Q: The target is the transposase IS204/IS1001/IS1096/IS1165 zinc-finger domain-containing protein from Bacillota.

Target sequence: MDEFIKLLNKDHELVHYQIKDKAIIFHIQSSRKELTCPFCGSKSMRIHSTYEREIQDLPIQEKKVILLITTRKMFCDNPECQHTTFVEVHPFATPKAQKTDRLVKNILHTSAQLSSLNASKLLKSGHITVCKSSICSLLKKNASDCG

Starting minibinder: NRAKRLLRKIADLIFDVYQEKEDNADDPKKAKRLKKVYKKLLKLYGKFILFMQNGKKNYKKYVKQFEKRLKEFKKIQ

Predicted complex (target, then binder):
């Protein structure tokens, strides 16, 4: 099971997982001790706080998959940096995203074939939760790639 | 050992609340109450992970917070 998480990212590890009738929850965290401030490039090992970030991933064996990722807010120790803190970034999802990059790709491929309402219904039957408005937003963000 | 057991209990409750929240998505009032408990549990889990990583042993306040969340969940069910 830990190797499954390494397929998502080599620097993440499994804390534990739970499998129920309709869903799987993976509790994961980064194994990195030192993070780089994205604003100034300095390194930090000083944790300000932690929180759990929920991210949906591709389904497994007809079960919805939820990643609960322990995410760190770090102090930036560079006195010349305009920011005193920064948040850990996970390479498999954009900041603020509620879905992994690979799940977004799957949603976009499915939605290119259907109306957003019908795409939402089909994806739900395939154990992927995404509402019509979220599909529309994702399509708008990716329409600029057509030019 | 005992800390790992509490972490597991918090994770189990997170899943139970998650499932109940999903099962009641069509009841906005109940879903909102469940979402509040869910978010508090996620916060508790993250704080407890950091507590364990710092090697601290007195986790009585986390047991108390867990029991409060469990009580809140049972009131909604």
């Amino acid at each position: 099971m830990d190797e499954f998480i390494k397929l998502l990212n080599k620097d993440h590890e499994l804390v534990h997982y739970q499998i129920k009738d309709k869903a799987i929850i993976f509790h994961i965290q980064s194994s990195r001790k030192e993070l780089t401030c994205p604003f100034c490039g300095s390194k930090s090992m000083r944790i300000h706080s932690t929180y759990e970030r929920e991210i949906q991933d591709l389904p497994i064996q007809e079960k919805k998959v939820i990643l609960l990722i322990t995410t760190r807010k770090m102090f930036c120790d560079n006195p010349e940096c305009q920011h005193t803190t920064f948040v850990e970034v996970h390479p498999f999802a954009t900041p603020k995203a509620q879905k992994t990059d690979r799940l977004v790709k799957n949603i976009l491929h499915t939605s290119a074939q259907l109306s957003s309402l019908n795409a939402s219904k089909l994806l739900k039957s395939g154990h992927i939760t995404v509402c019509k408005s979220s599909i529309c937003s994702l399509l708008k963000k990716n329409a600029s790639d057509c030019g | 050992n005992r800390a790992k057991r509490l972490l597991r209990k918090i994770a189990d409750l997170i899943f139970d609340v998650y499932q109940e929240k999903e099962d009641n998505a069509d009841d906005p009032k109940k879903a909102k109450r469940l979402k509040k408990v869910y978010k508090k549990l996620l916060k508790l889990y993250g704080k407890f992970i950091l507590f364990m990583q710092n090697g601290k042993k007195n986790y009585k306040k986390y047991v108390k917070q867990f029991e409060k969340r469990l009580k809140e969940f049972k009131k909604i069910q």

A: All structures and outcomes here are a model's predictions, plausible but unconfirmed by measurement.

Q: If we swap Y18→Q, L42→F and Y45→R into the binder, does it hold the target any differently?

A: Yes, its predicted hold is far weaker. In the starting design, our baseline, Y18 on helix 1 lies against target I25 and I66 and hydrogen-bonds to K64. On helix 2, L42 meets target E52 and L68, while Y45 hydrogen-bonds to target H16 and H27. The variant has no reliable placement, and no single swap can be blamed.

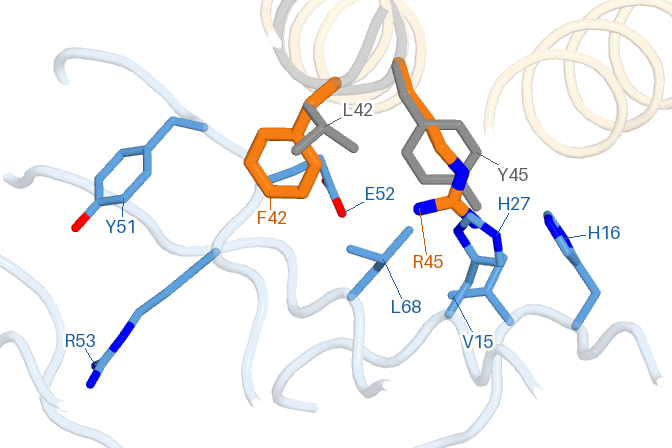
Y45→R and L42→F overlaid on the baseline pose, with old side chains gray, new ones orange and target residues, including H16, H27, E52 and L68, blue. Only one of the repeated predictions is pictured each time, with dashes for its possible hydrogen bonds; the text follows the consensus of the predictions, so the two can differ.

Q: Would a variant with L7→P and E22→R bind more weakly than the baseline, or more strongly?

A: Much more weakly, the model predicts, with no settled position on the target. On helix 1, L7 rests against target H16, and E22 forms a salt bridge with target K64. Proline may disrupt the helix, and arginine would bring a positive charge to that lysine.

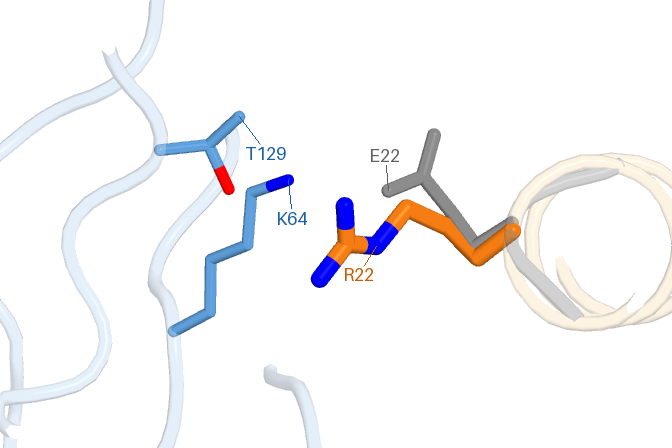
E22→R overlaid on the baseline pose, beside target K64 and T129.

Q: If F15→L and Q53→K were the only differences, would binding remain the same?

A: No, it is expected to fall sharply. F15 on helix 1 nestles among target Q18, K20, A23 and I25, and Q53 on helix 2 hydrogen-bonds to target Q29. Leucine may be too small to replace the ring, though the variant's own contacts are uncertain.

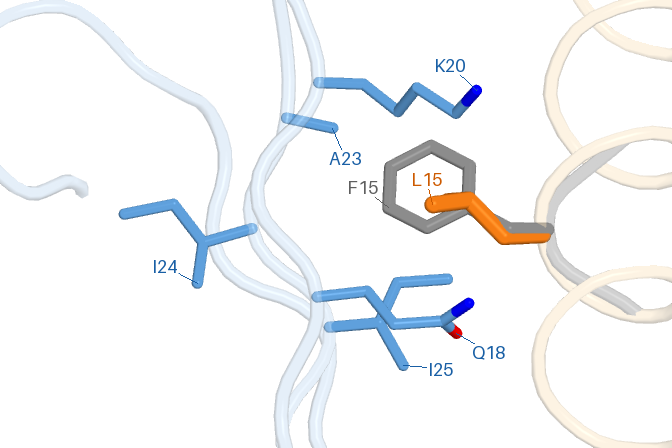
F15→L among target Q18, K20, A23, I24 and I25.

Q: Do D12→E and F51→H reduce binding?

A: No, they increase predicted binding, and this becomes the baseline. On helix 1, D12 hydrogen-bonds to target Q18, whereas the longer E12 only brushes it. Position 51 on helix 2 makes no lasting target contact with either side chain. These contacts don't explain the gain.

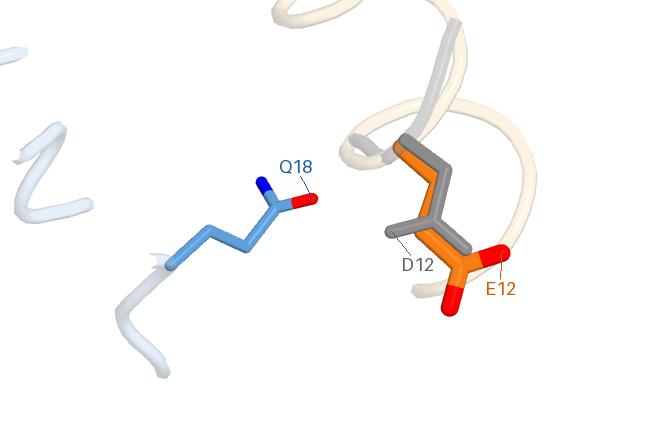
D12→E beside target Q18.

Q: With F15→L, Y18→F and L50→A swapped in, does the binder hold on any differently?

A: Yes, it is predicted to lose much of its hold, with no clear docking position. The swaps remove the F15 ring, the Y18 hydroxyl that bonds to target K64, and most of L50, which covers target I47, S49 and T50 from helix 2. Any of these losses could matter.

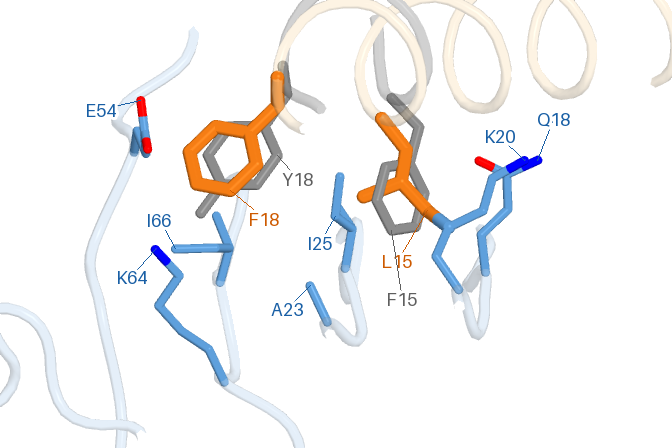
F15→L and Y18→F near target Q18, K20, I25, K64 and I66.

Q: Would F15→L with G46→K bind more weakly or more strongly?

A: Far more weakly, by prediction, and the binder's placement is unreliable. Besides losing the F15 ring, this variant puts a long side chain on helix 2 where G46 skims target T50, Y51 and E52. There may be too little room for lysine.

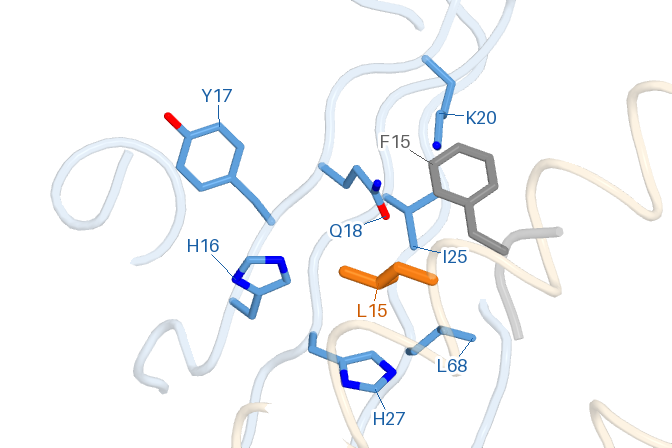
F15→L with target H16, Q18, K20, I25 and H27.

Q: If only L7→K and F15→L differed from the baseline, would binding stay the same?

A: No, computed binding drops steeply, leaving no trustworthy pose. Binder L7 only grazes target V15 and H16, while F15 is well seated against target Q18, I19, K20, A23 and I25. The recurring F15→L is the likelier cause, although it has always come with other swaps.

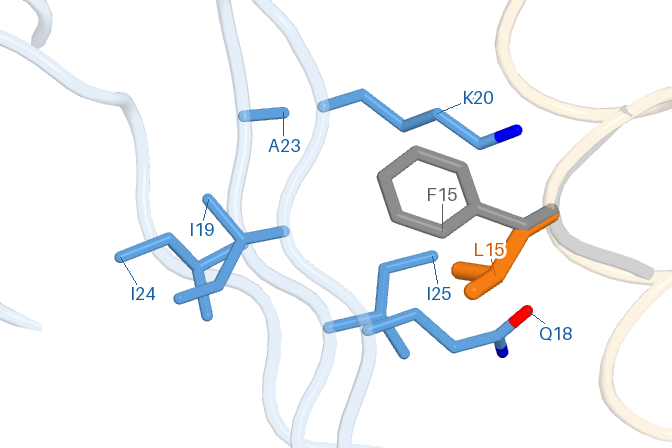
F15→L overlaid on the baseline pose, among target Q18, I19, K20, A23 and I25.

Q: Do G46→A and I49→V reduce binding?

A: No, modelled binding improves, and both join the baseline. Where glycine makes only glancing contact, A46 sits against target T50 and Y51, with a backbone hydrogen bond to T50. A turn along helix 2, V49 brushes target Q29 and T70 just as isoleucine does. Alanine's methyl may fill a small gap and steady the helix, but its effect isn't isolated.

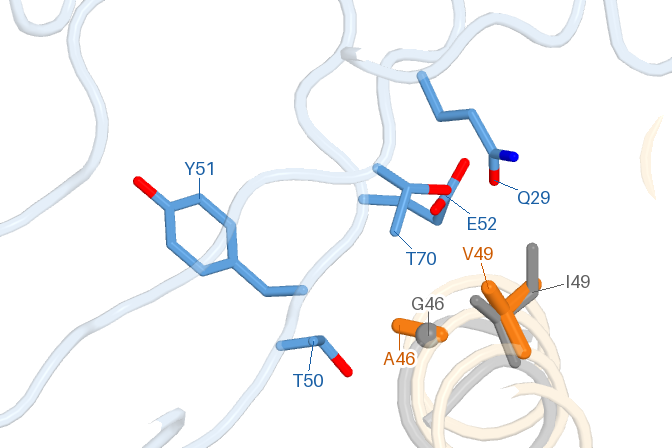
G46→A and I49→V facing target Q29, T50, Y51 and T70.

Q: If we swap in A11→G, Q19→M and Q53→L, does the hold change?

A: Yes, the predicted hold is better, so all three carry forward. On helix 1, M19 lies against target K20, where glutamine has no stable contact. A11's packing with target H16 and H27 and its backbone hydrogen bond to Q18 fade to light touches with glycine. Position 53 trades a faint contact with target Q29 for one with I47.

Binder F15 also gains target I24, while binder L7 eases off target H16. Better nonpolar contact around target K20 and I24 may outweigh the losses, though no one swap can take the credit.

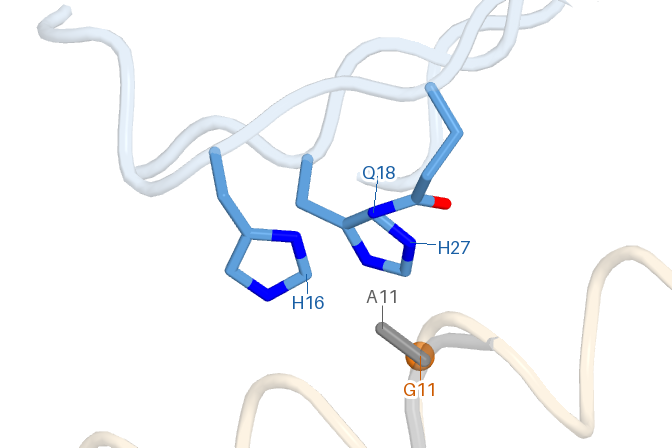
A11→G opposite target H16, Q18 and H27.

Q: Would L7→F, D16→I and L42→F make binding weaker or stronger?

A: Much weaker, the model suggests, with no dependable arrangement of the complex. Isoleucine cannot keep the salt bridge from D16 on helix 1 to target K20, and phenylalanine may crowd L42's place against target E52 and L68. Binder L7 has little contact to lose, only skimming target V15 and H16.

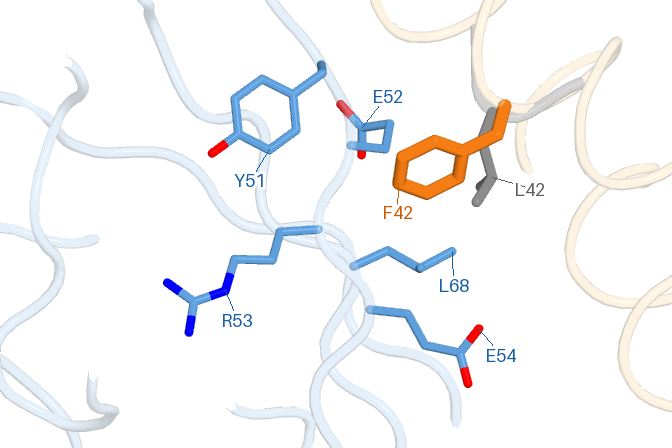
L42→F overlaid on the baseline pose, near target E52, E54 and L68.

Q: If R8→Y and L50→T were the only changes, would binding remain the same?

A: No, it is predicted to decrease. Y8 on helix 1 leans on target H16, which arginine hardly reaches. The binder's new T50 hydrogen-bonds to the target's T50 but gives up leucine's packing there and against target I47, and binder V49 loses its fit with target T70. The new contacts seem not to repay that lost packing.

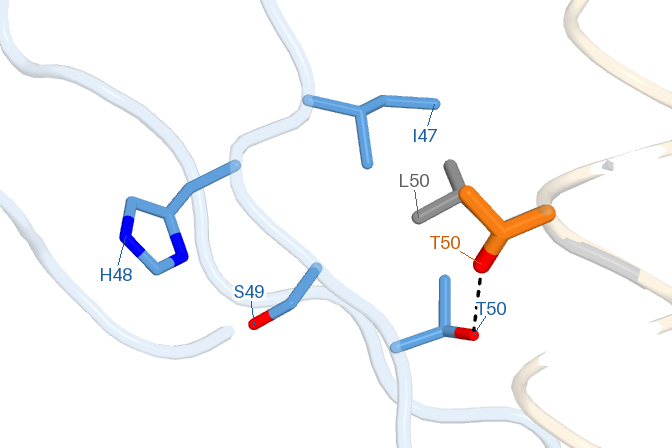
L50→T beside target I47, H48, S49 and T50.

Q: Do Y18→L and Y38→S reduce binding?

A: Yes, greatly, in the prediction. L18 meets target E54, abandoning tyrosine's contacts with target I25, I66 and K64. On helix 2, Y38 lies against target E54 and hydrogen-bonds to it, while serine makes no steady contact. Binder M19 gains target A23, but F15 loses target I19. The shorter side chains probably lack the reach to combine packing with hydrogen bonding.

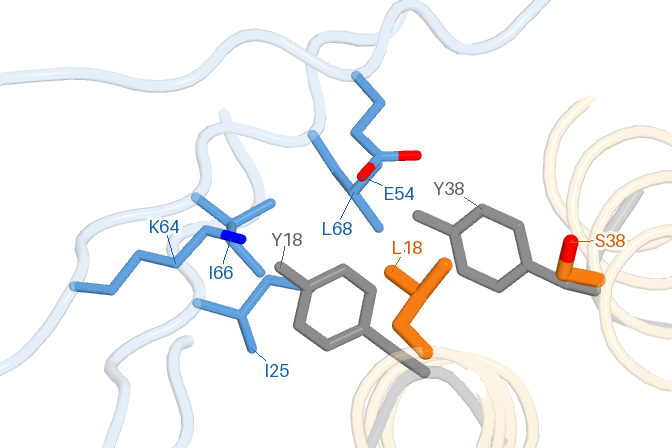
Y18→L and Y38→S with target I25, E54, K64 and I66.

Q: If we swap in V49→I and L50→I, does the binder hold on differently?

A: Yes, its computed hold is far poorer. I49 keeps valine's contact with target T70, but I50 retains only target T50, losing I47, and binder Y18 slips off target I25. Both swaps stay hydrophobic, so shape is the likely issue: isoleucine branches nearer the backbone than leucine and may fit that spot less well.

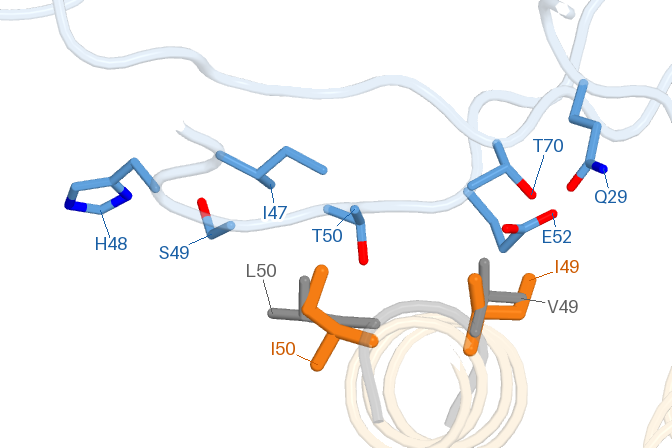
L50→I and V49→I near target I47, T50 and T70.

Q: Would the K9→E, Y45→K and A46→S variant bind more weakly or more strongly?

A: Probably neither; predicted binding is roughly equal, and the baseline stays. K45 keeps tyrosine's hydrogen bond to target H27, loses H16 and adds a salt bridge to E52. S46 keeps the backbone bond to target T50 and contact with Y51, but packs less against T50. Position 9 on helix 1 stays out of steady contact.

Elsewhere, binder I14 and M19 gain target L68 and A23, while binder F15, Y18 and V49 lose target I19, I25 and T70, respectively. Gains and losses may simply cancel.

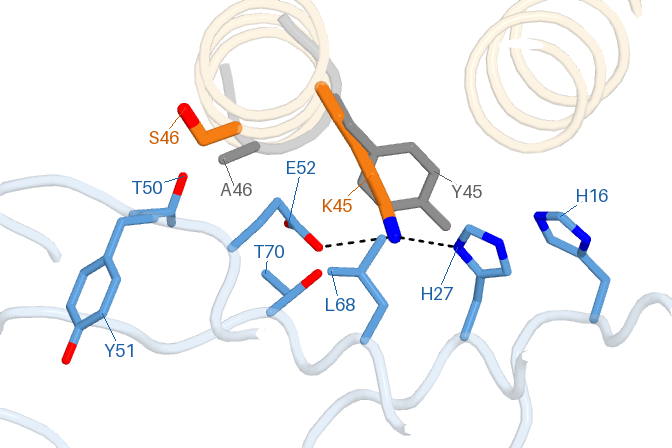
Y45→K and A46→S facing target H16, H27, T50, Y51 and E52.

Q: With E22→R, Y45→F and L50→M as the only differences, would binding be unchanged?

A: No, a large decrease is expected, and the variant docks uncertainly. Arginine reverses the charge facing target K64, phenylalanine lacks the hydroxyl for bonding to target H16 and H27, and methionine is a more flexible cover for target I47 and T50. The charge reversal is a repeat suspect, but all three could contribute.

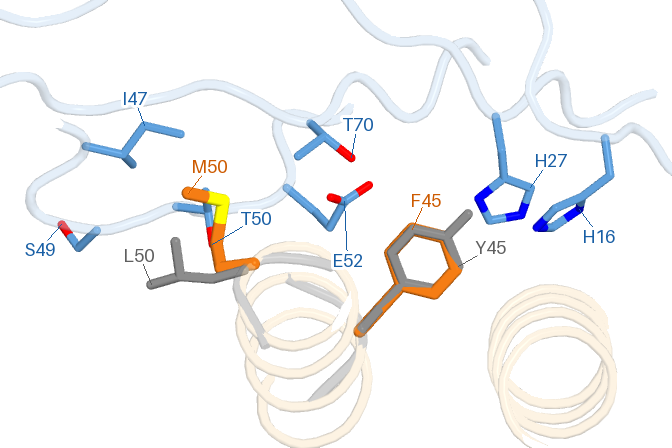
Y45→F and L50→M overlaid on the baseline pose, near target H16, H27, I47 and T50.

Q: Do L7→Y and F15→Q reduce binding?

A: Yes, modelled binding falls a long way, with no convincing pose. Binder L7 is peripheral, by target V15 and H16, but F15 spreads across target Q18 to K20 and A23 to I25. Polar, flexible glutamine is probably a poor substitute for a flat ring on these strands.

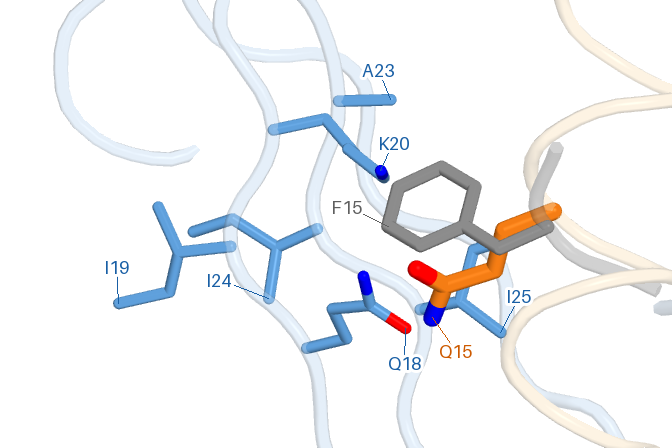
F15→Q among target Q18, I19, K20, A23, I24 and I25.

Q: If we swap in F15→I and V49→N, is the hold any different?

A: Yes, it is predicted to be much weaker. Of the ring's partners, I15 keeps only target Q18 and I25, and N49 merely grazes target T50 and T70 where valine sits against T70. Binder M19 gains target A23 and I25, but binder E12 and L42 lose packing with target Q18 and L68, and Y45 loses its hydrogen bond to target H16. Together the swaps appear to loosen both helices' fit.

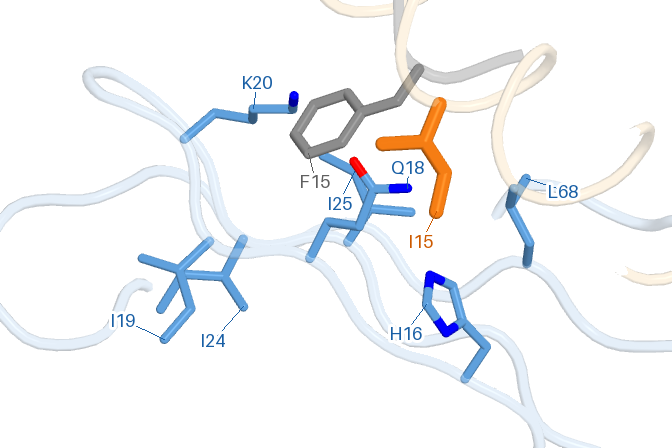
F15→I with target Q18, I19, K20, I24 and I25.

Q: Which design comes out best overall?

A: The baseline carrying A11→G, D12→E, Q19→M, G46→A, I49→V, F51→H and Q53→L. It is predicted to bind far better than the start, with a confidently modelled interface.

Final sequence: NRAKRLLRKIGELIFDVYMEKEDNADDPKKAKRLKKVYKKLLKLYAKFVLHMLNGKKNYKKYVKQFEKRLKEFKKIQ

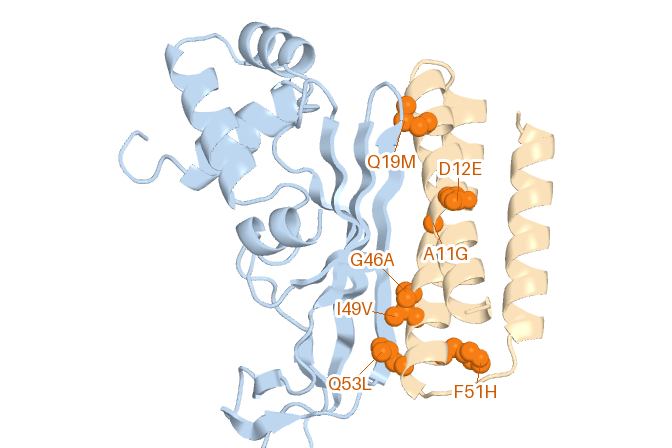
The whole final complex, with the target pale blue, the binder pale orange and side chains that differ from the start as orange spheres.

Q: What does this target want from a binder?

A: The predictions favor two helices covering its strands with closely fitted side chains. On helix 1, that means phenylalanine at 15, between target Q18 and I25, and tyrosine at 18, reaching target I25, I66 and K64. Acidic D16 and E22 pair with target K20 and K64, while E12 and M19 lie along target Q18 and K20.

On helix 2, they favor Y38 bonded to target E54, L42 against target E52 and L68, a small residue such as alanine at 46 by target T50 and Y51, V49 on target T70, and L50 spanning target I47 and T50. Position 45 suits a hydrogen-bonding partner for target H27: tyrosine, or possibly lysine.

They disfavor variants that replace the F15 ring, shorten Y18 and Y38, break either salt bridge, add much bulk at 42 or 46, or reshape L50. Because the swaps always come in groups, each single-position preference remains an inference.